# Side-chain swaps in a minibinder against a DsbD N-terminal domain protein

The target is a Flavobacteriales bacterium protein annotated as containing the N-terminal domain of the thiol:disulfide interchange protein DsbD. The sequence used here may be just one domain of it.

Target sequence: MNRSITFIILLLSFISVSAQNTQNEPVEIESKSTKSGDTLKLKINFIVQDDWMVYDSLGGEQGPIPLSFNNEAVLNLKLIQIKKPKTKHKYDDIFEIDLWYFTNNVTYELDFLILDPSVPVSGTILLEYMSCNLTSGVCLPPKLVEVPVTM

Starting binder, 71 residues: MAEVKSLEKIGDFYLIEVLYTDDDGEEHIYKRMMRYNEEKGVYNIWIVGYENKSGLKKVYRFVREYSKKLQ

Structure prediction before any mutation:
């Protein structure tokens, strides 16, 4: 009996696991903090693939999920402003509201006041966004991204 | 023209399937997800699945009204 041939045949009969080269994340997030005097500036870069968009804000009470920045988990910082990139606008006939969104790479800047310069700055911004495909109109579930603020 | 076919809770989300019958009598299944927005007191609603079919506004309005009955 030739068991070696049987094992080789069985091993060769396994179908290779296909590596699916499908992009799973149409949006990438990069960030960088810089200090300027008593202000900390957090730049958040959205890298958005072609045929995708991200909602900035809604002109109504209900609809898809807009972009949000939660700063409750930061220490020694007070958010003083958010500098927004240029966004696109449309009236969405399905949602029956005005929408502001972006489709290309953009940068948001969060400007913080450092409350006590003798205390280290630390913490995490919780960023939530929703991306939708422009051709199909299908939106991915909202994604929660932790953005560090440490220097 | 619209009725709930199924409702499933997945974590903080609801997945709702809506049976939509168009003016020609053709039936379509639409999928939406919803998450309660505690700050606004309403559900956010978005499209999940391929939606190149008629009646998208009517289905959204139906789901929006249905969501008001959820707790």
């Amino acid at each position: 009996m030739n068991r070696s041939i049987t094992f080789i045949i069985l091993l060769l009969s396994f179908i290779s696991v296909s590596a699916q080269n499908t992009q799973n994340e149409p949006v990438e997030i990069e960030s960088k903090s810089t200090k300027s005097g008593d202000t900390l500036k957090l730049k958040i870069n959205f890298i958005v693939q072609d045929d995708w968009m991200v909602y900035d804000s809604l002109g109504g009470e209900q609809g898809p999920i807009p972009l949000s920045f939660n700063n409750e988990a930061v220490l020694n910082l007070k958010l003083i402003q958010i500098k927004k990139p240029k966004t696109k606008h449309k009236y969405d006939d399905i949602f029956e509201i005005d929408l502001w969104y972006f489709t290309n790479n953009v940068t948001y800047e969060l400007d913080f006041l450092i409350l006590d310069p003798s205390v280290p700055v630390s913490g995490t911004i919780l960023l939530e966004y929703m991306s939708c495909n422009l051709t199909s109109g299908v939106c991915l579930p909202p994604k929660l991204v932790e953005v560090p603020v440490t220097m | 023209m619209a009725e709930v076919k199924s409702l499933e809770k997945i974590g903080d989300f609801y997945l709702i399937e809506v049976l939509y019958t168009d003016d020609d009598g053709e039936e379509h299944i639409y999928k939406r997800m919803m998450r309660y927005n505690e700050e606004k007191g309403v559900y956010n609603i978005w499209i999940v699945g391929y939606e190149n079919k008629s009646g998208l506004k009517k289905v959204y309005r139906f789901v929006r009204e249905y969501s008001k009955k959820l707790q």

The site is mostly loops. One target stretch runs from Gly60 to Ile65, another sets hydrophobic Ile94 and Phe95 between acidic Asp93 and Glu96, and a third runs from Thr135 to Pro142. The target's Glu128 and Met130 contribute from a strand. The binder meets this surface mainly with its fourth strand and its helix.

All structures here are computed, and every verdict on binding comes from prediction, not measurement. Each round tests one swap against the working design, meaning the best binder so far.

## Round 1: F13K

Compared with the starting binder, the one carrying F13K shows a predicted loss of affinity. Phe13, on the binder's second strand, rests against the target's Pro142, a common pairing of an aromatic ring with proline. The lysine variant cannot be placed reliably on the target, so its contacts cannot tell us what causes the loss. Phe13 stays.

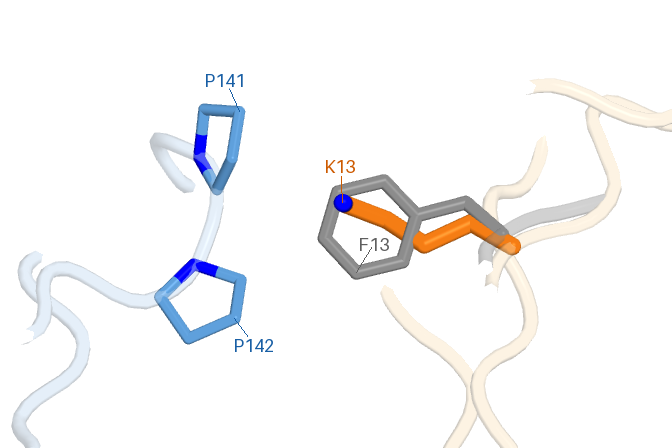
F13K laid onto the earlier design's pose, with the old side chain in gray, the new one in orange, and target Pro141 and Pro142 in blue. Dashes in these pictures mark polar contacts in a single prediction; the text follows the consensus of the predictions, so the two can differ.

## Round 2: L19V

Set against the working design, the L19V variant is about indistinguishable in predicted binding. Neither leucine nor the smaller valine keeps up any contact with the target from this second-strand position, which fits the flat result. The swap is not kept.

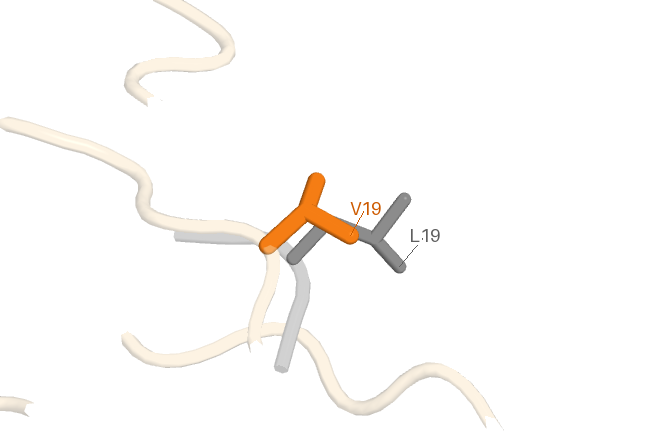
L19V on the binder, with no target residue near enough to draw.

## Round 3: I45H

If the binder undergoes I45H, its complex is expected to form far less readily. Ile45 sits on the fourth strand and makes a main-chain hydrogen bond with the backbone of the target's Gly63. The histidine variant yields no trustworthy pose. Histidine has the same backbone groups to offer, so I infer that its polar ring fits poorly where the two chains draw together. Ile45 stays.

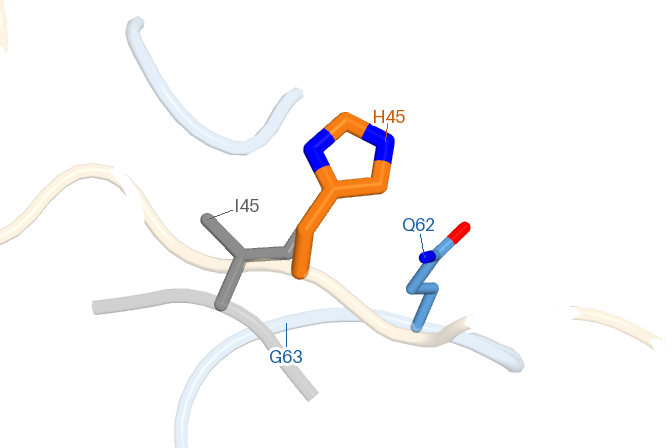
I45H laid onto the earlier design's pose, beside target Gln62 and Gly63.

## Round 4: R35N

Judged against the working design, the R35N variant's modelled hold is far looser. Arg35 reaches from the binder's third strand to form a salt bridge with the target's Glu128. Asparagine is short and neutral, so losing that charge pair is a plausible cause, although the variant's placement is too uncertain to confirm it. The swap is dropped.

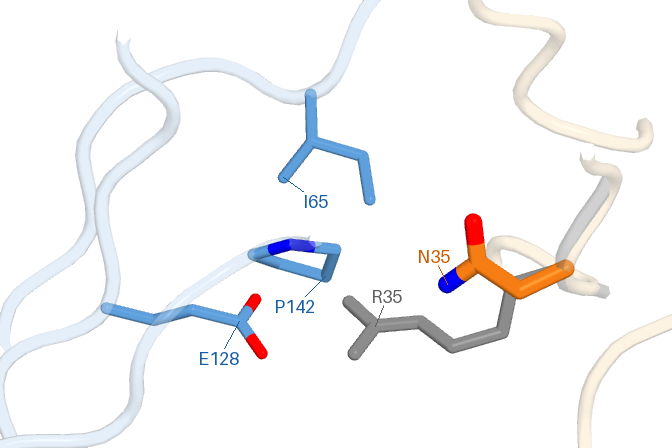
R35N laid onto the earlier design's pose, with target Ile65, Glu128 and Pro142.

## Round 5: G49E

With G49E installed, the design is predicted to be a far superior binder. Gly49, on the fourth strand, only grazes the target's Val138, and the glutamate has no lasting target contact at all. The gains appear along the same strand: binder Asn44 now packs against target Pro64, binder Ile47 meets target Val138, and binder Tyr50 hydrogen-bonds to the backbone of target Ser136.

Glycine is flexible and generally a poor strand former, so my reading is that replacing it steadies the strand for its neighbours. Nothing here shows that the negative charge itself matters. G49E enters the working design.

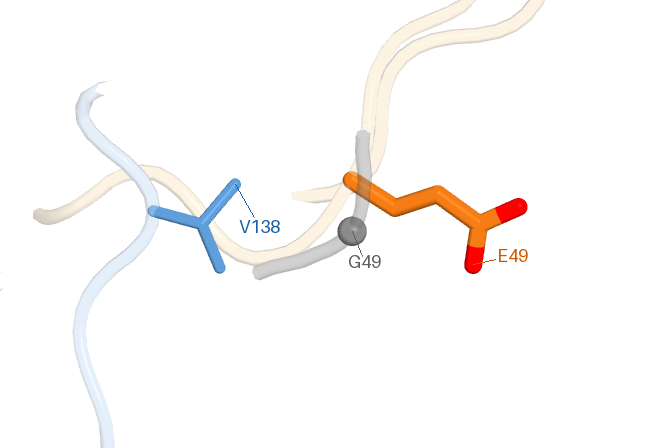
G49E beside target Val138.

## Round 6: F13K

If F13K is applied to the binder that now carries Glu49, predicted binding stays about flat. Lysine lies against the target's Pro142 as phenylalanine does, presumably using its methylene groups. The same swap is costly in round 1, so its effect depends on the background; perhaps a better seated fourth strand makes the ring dispensable. Phe13 is retained.

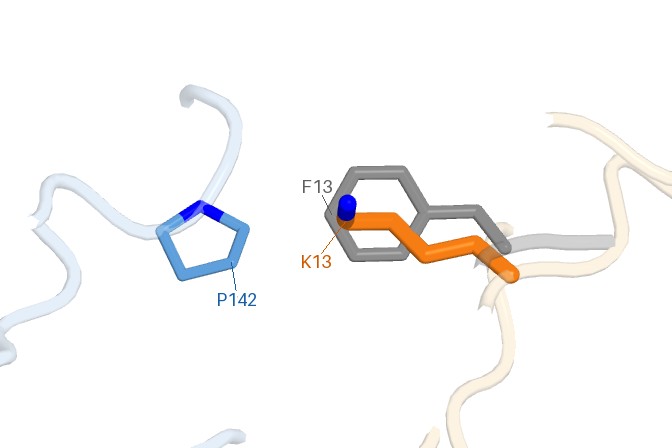
F13K beside target Pro142.

## Round 7: I45Y

Compared with the working design, the binder carrying I45Y shows a large loss of computed affinity. Tyrosine keeps the main-chain bond to target Gly63 and adds both packing and a hydrogen bond with target Gln62. However, binder Tyr43 loses its backbone hydrogen bond to that glutamine, and binder Trp46 comes away from target Pro64.

Together with the histidine result, this suggests that a ring at position 45 disturbs the fit of strand against loop, at a cost its own contacts cannot repay. Ile45 stays.

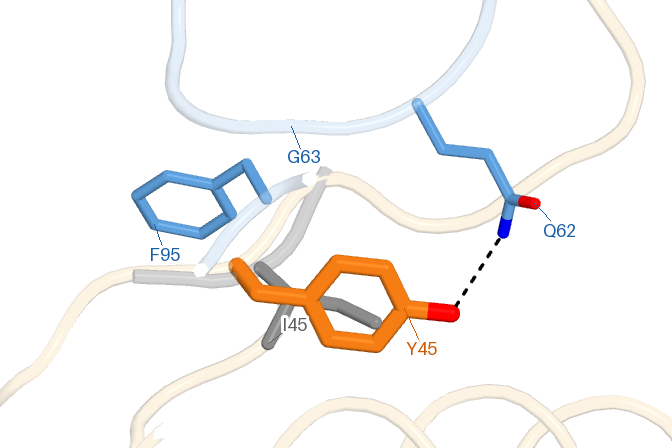
I45Y with target Gln62, Gly63 and Phe95.

## Round 8: R32M

Set against the working design, the R32M variant is superior in predicted binding. Neither residue at this third-strand position holds a contact with the target. Elsewhere, binder Asn44 and Ile47 actually give up their packing against target Pro64 and Val138, respectively, so the contacts do not explain the gain. Methionine may suit the binder's own fold better, but that is conjecture. R32M is carried forward alongside G49E.

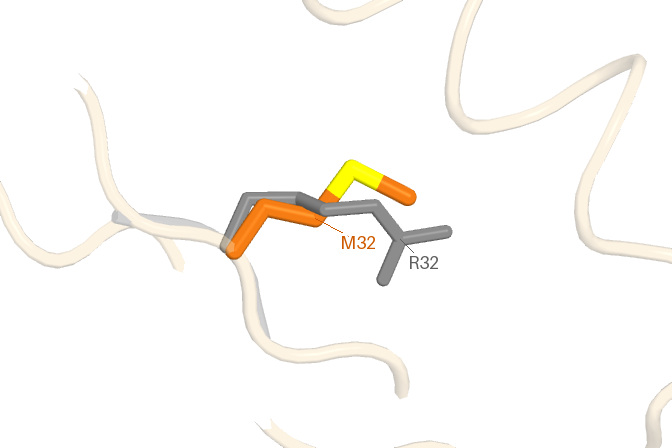
R32M on the binder, with no target residue close enough to show.

## Round 9: N44M

If the binder undergoes N44M, the complex is expected to form about as readily. Asn44, on the fourth strand, hydrogen-bonds to the backbone of target Gly63 and leans on target Ile65. Methionine keeps the Ile65 contact and exchanges the hydrogen bond for packing against target Gln62, while binder Val42 loses touch with target Glu61. It looks like an even trade, and Asn44 remains.

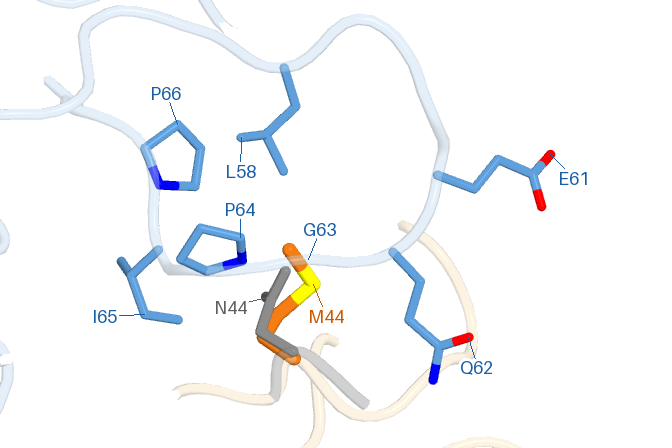
N44M with target Leu58 and the stretch from Glu61 to Pro66.

## Round 10: F13Y

Judged against the working design, the F13Y variant's modelled hold is neither firmer nor looser. Tyrosine preserves the packing against the target's Pro142, and its hydroxyl picks up no new target partner. The swap is not kept.

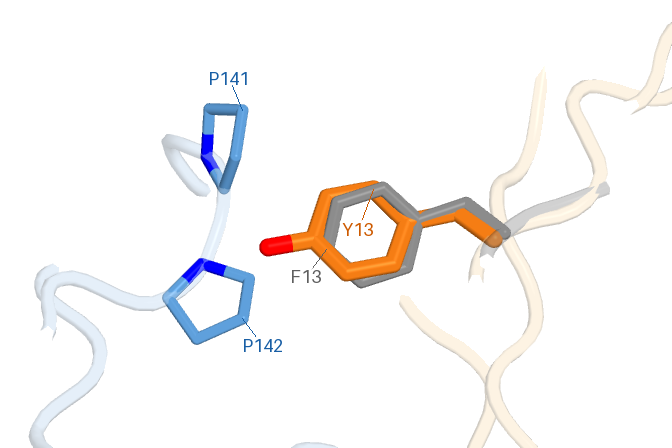
F13Y beside target Pro141 and Pro142.

## Round 11: F13M

With F13M installed, the design is predicted to be a roughly equivalent binder. Methionine takes over the ring's contact with target Pro142. With Glu49 present, lysine, tyrosine and methionine all serve here, which suggests that some hydrocarbon surface is enough. The working design keeps Phe13.

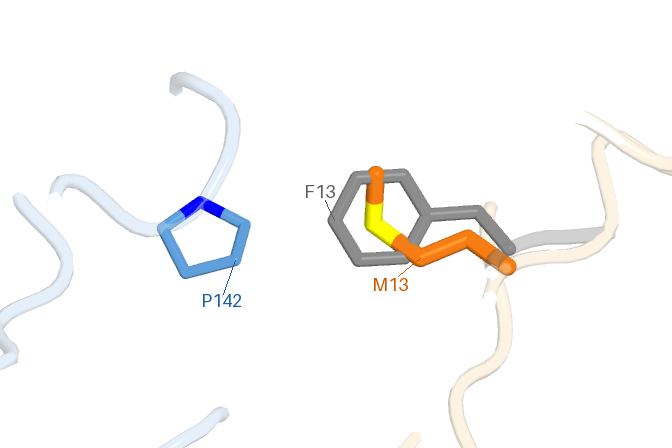
F13M beside target Pro142.

## Round 12: R35V

If R35V is applied, predicted binding goes down. The salt bridge to target Glu128 disappears, and the short valine merely brushes target Ile65. Both a polar and a hydrophobic neutral replacement now fall short, albeit in different backgrounds, so arginine's charge and reach are probably what count. Arg35 stays.

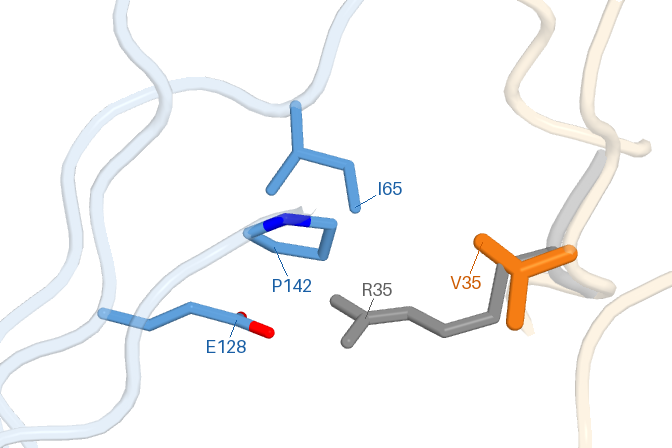
R35V with target Ile65, Glu128 and Pro142.

## Round 13: L56Q

Compared with the working design, the binder carrying L56Q shows a large predicted loss of affinity. Leu56, on the helix, packs against target Ile94. Glutamine still touches that residue, but binder Ile47 loses its packing against target Phe95. Hydrogen bonds from binder Lys53 to the target's Thr135 backbone and from binder Ser67 to target Gln62 also go.

An amide is a poor match for isoleucine, and the scattered losses suggest that leucine helps seat the whole helix. The swap is dropped.

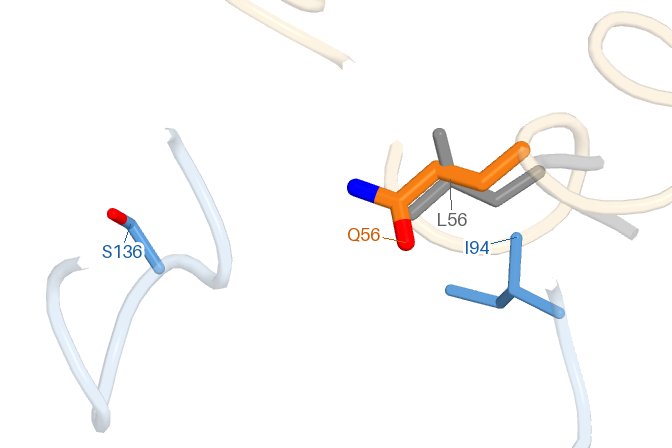
L56Q with target Ile94 and Ser136.

## Round 14: H28Y

Set against the working design, the H28Y variant has much the same computed binding. Neither histidine nor tyrosine engages the target steadily from this third-strand position, so the larger ring has no evident way to help. His28 remains.

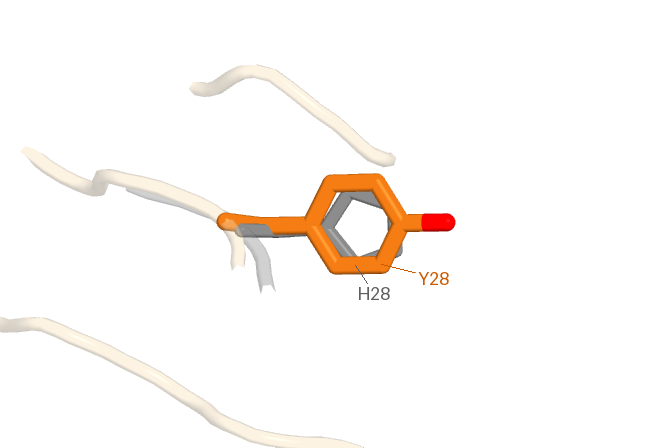
H28Y on the binder, with no target residue within drawing range.

## Round 15: R61V

If the binder undergoes R61V, its complex is expected to form far less readily. Arg61 extends from the helix to lie against target Glu96 and form a salt bridge with it. No dependable pose emerges for the variant. Valine cannot pair with a carboxylate, and its branched side chain is also unfavorable in helices, so either effect could contribute. Arg61 stays.

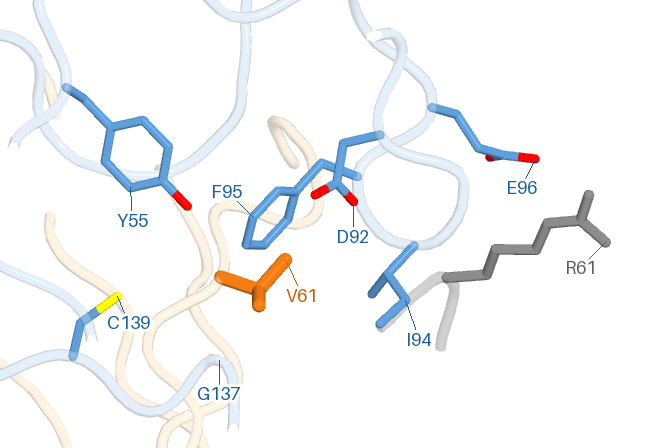
R61V laid onto the earlier design's pose, with target residues including Ile94, Phe95 and Glu96.

## Round 16: W46Q

Judged against the working design, the W46Q variant's predicted hold is far looser. From the fourth strand, Trp46 spans the target's Pro64, Ile65, Met130, Cys139 and Pro142. Glutamine retains Pro64, Met130 and Cys139 but lets go of Ile65 and Pro142. Binder Met33 picks up Pro142, while binder Lys53 loses its bond to the target's Thr135 backbone.

A smaller, polar side chain probably cannot cover this broad nonpolar patch as the indole does. Trp46 stays.

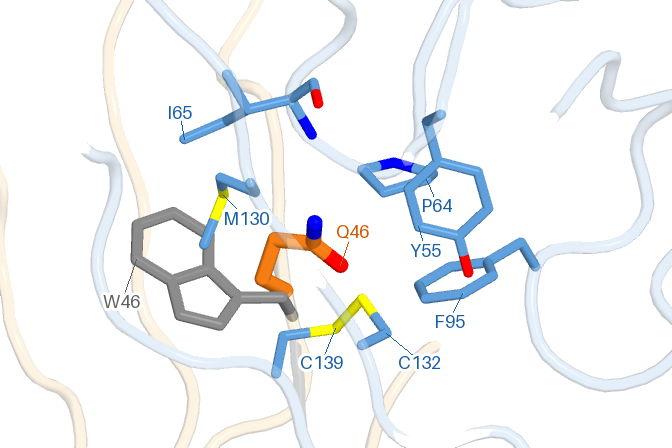
W46Q among target residues including Pro64, Ile65, Met130 and Cys139.

## Round 17: K57H

With K57H installed, the design is modelled as an about equivalent binder. Lys57, on the helix, packs against target Asp93, Ile94 and Glu96 and forms salt bridges with both acids. Histidine still meets Ile94 and Glu96 and hydrogen-bonds to the latter, while binder Ser67 loses its bond to target Gln62. The lysine's salt bridges thus appear replaceable, at least by a residue that still engages Glu96. The swap is not kept.

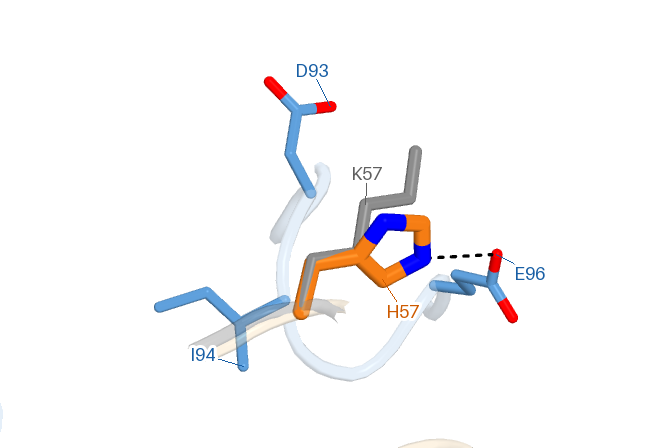
K57H with the old binder laid onto the new pose, beside target Asp93, Ile94 and Glu96.

## Round 18: K40S

If K40S is applied, predicted binding stays about level. Lys40, in a binder loop, skims target Gly60 and Glu61, and serine skims only Glu61. Binder Tyr60 gains a hydrogen bond to the target's Gly63 backbone as binder Ser67 loses its bond to target Gln62. Despite the nearby acid, the lysine seems to contribute little. The working design is unchanged.

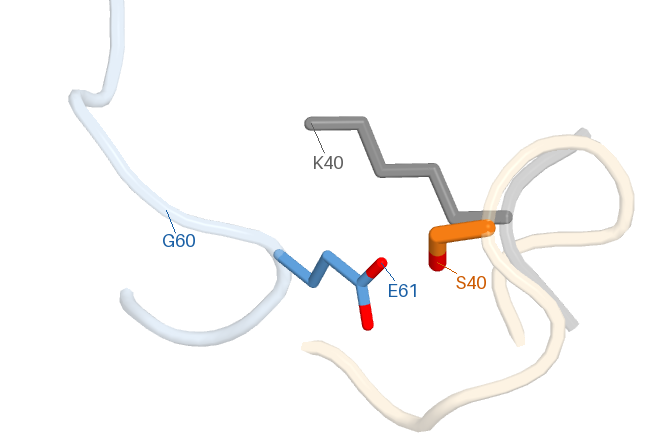
K40S beside target Gly60 and Glu61.

## The final design: G49E and R32M

The best design carries G49E and R32M. It is predicted to bind far better than the starting binder, and its interface is modelled with confidence.

Final sequence: MAEVKSLEKIGDFYLIEVLYTDDDGEEHIYKMMMRYNEEKGVYNIWIVEYENKSGLKKVYRFVREYSKKLQ

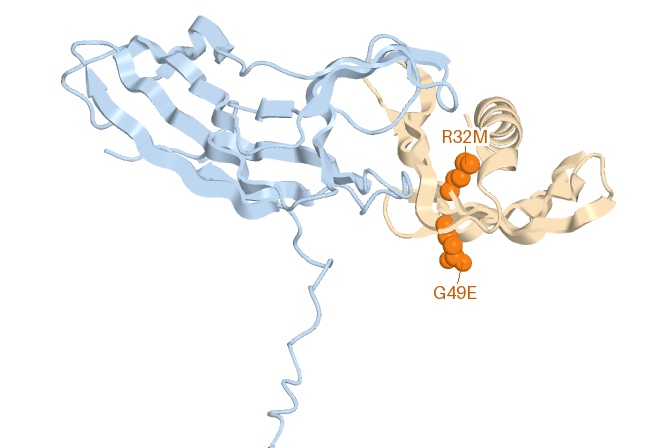
The whole final complex, with the target in pale blue, the binder in pale orange, and the G49E and R32M side chains as orange spheres.

## What this target wants from a binder

The predictions favor a strand that bonds to the target's loops through its backbone, with binder Tyr43, Ile45 and Ile47 meeting target Gln62, Gly63 and Cys139, respectively. On that strand they prefer isoleucine to histidine or tyrosine at 45, a broad tryptophan at 46, and glutamate to glycine at 49. Both Glu49 and Met32 help without steady target contact, so positions behind the interface deserve attention.

On the helix, the favored design covers target Ile94 and Phe95 with Leu56 and Tyr60, and surrounds target Glu96 with Lys57, Arg61 and Arg64, although Tyr60 and Arg64 are untested by swaps. Long, positive side chains are preferred at binder position 61 and at position 35, opposite target Glu128. Binder positions 19, 28, 40, 44 and 57 tolerate the swaps tried, as does 13 once Glu49 is present.

The changes to avoid, on these predictions, are a ring at 45, a polar amide in place of Trp46 or Leu56, and a short neutral residue in place of Arg35 or Arg61.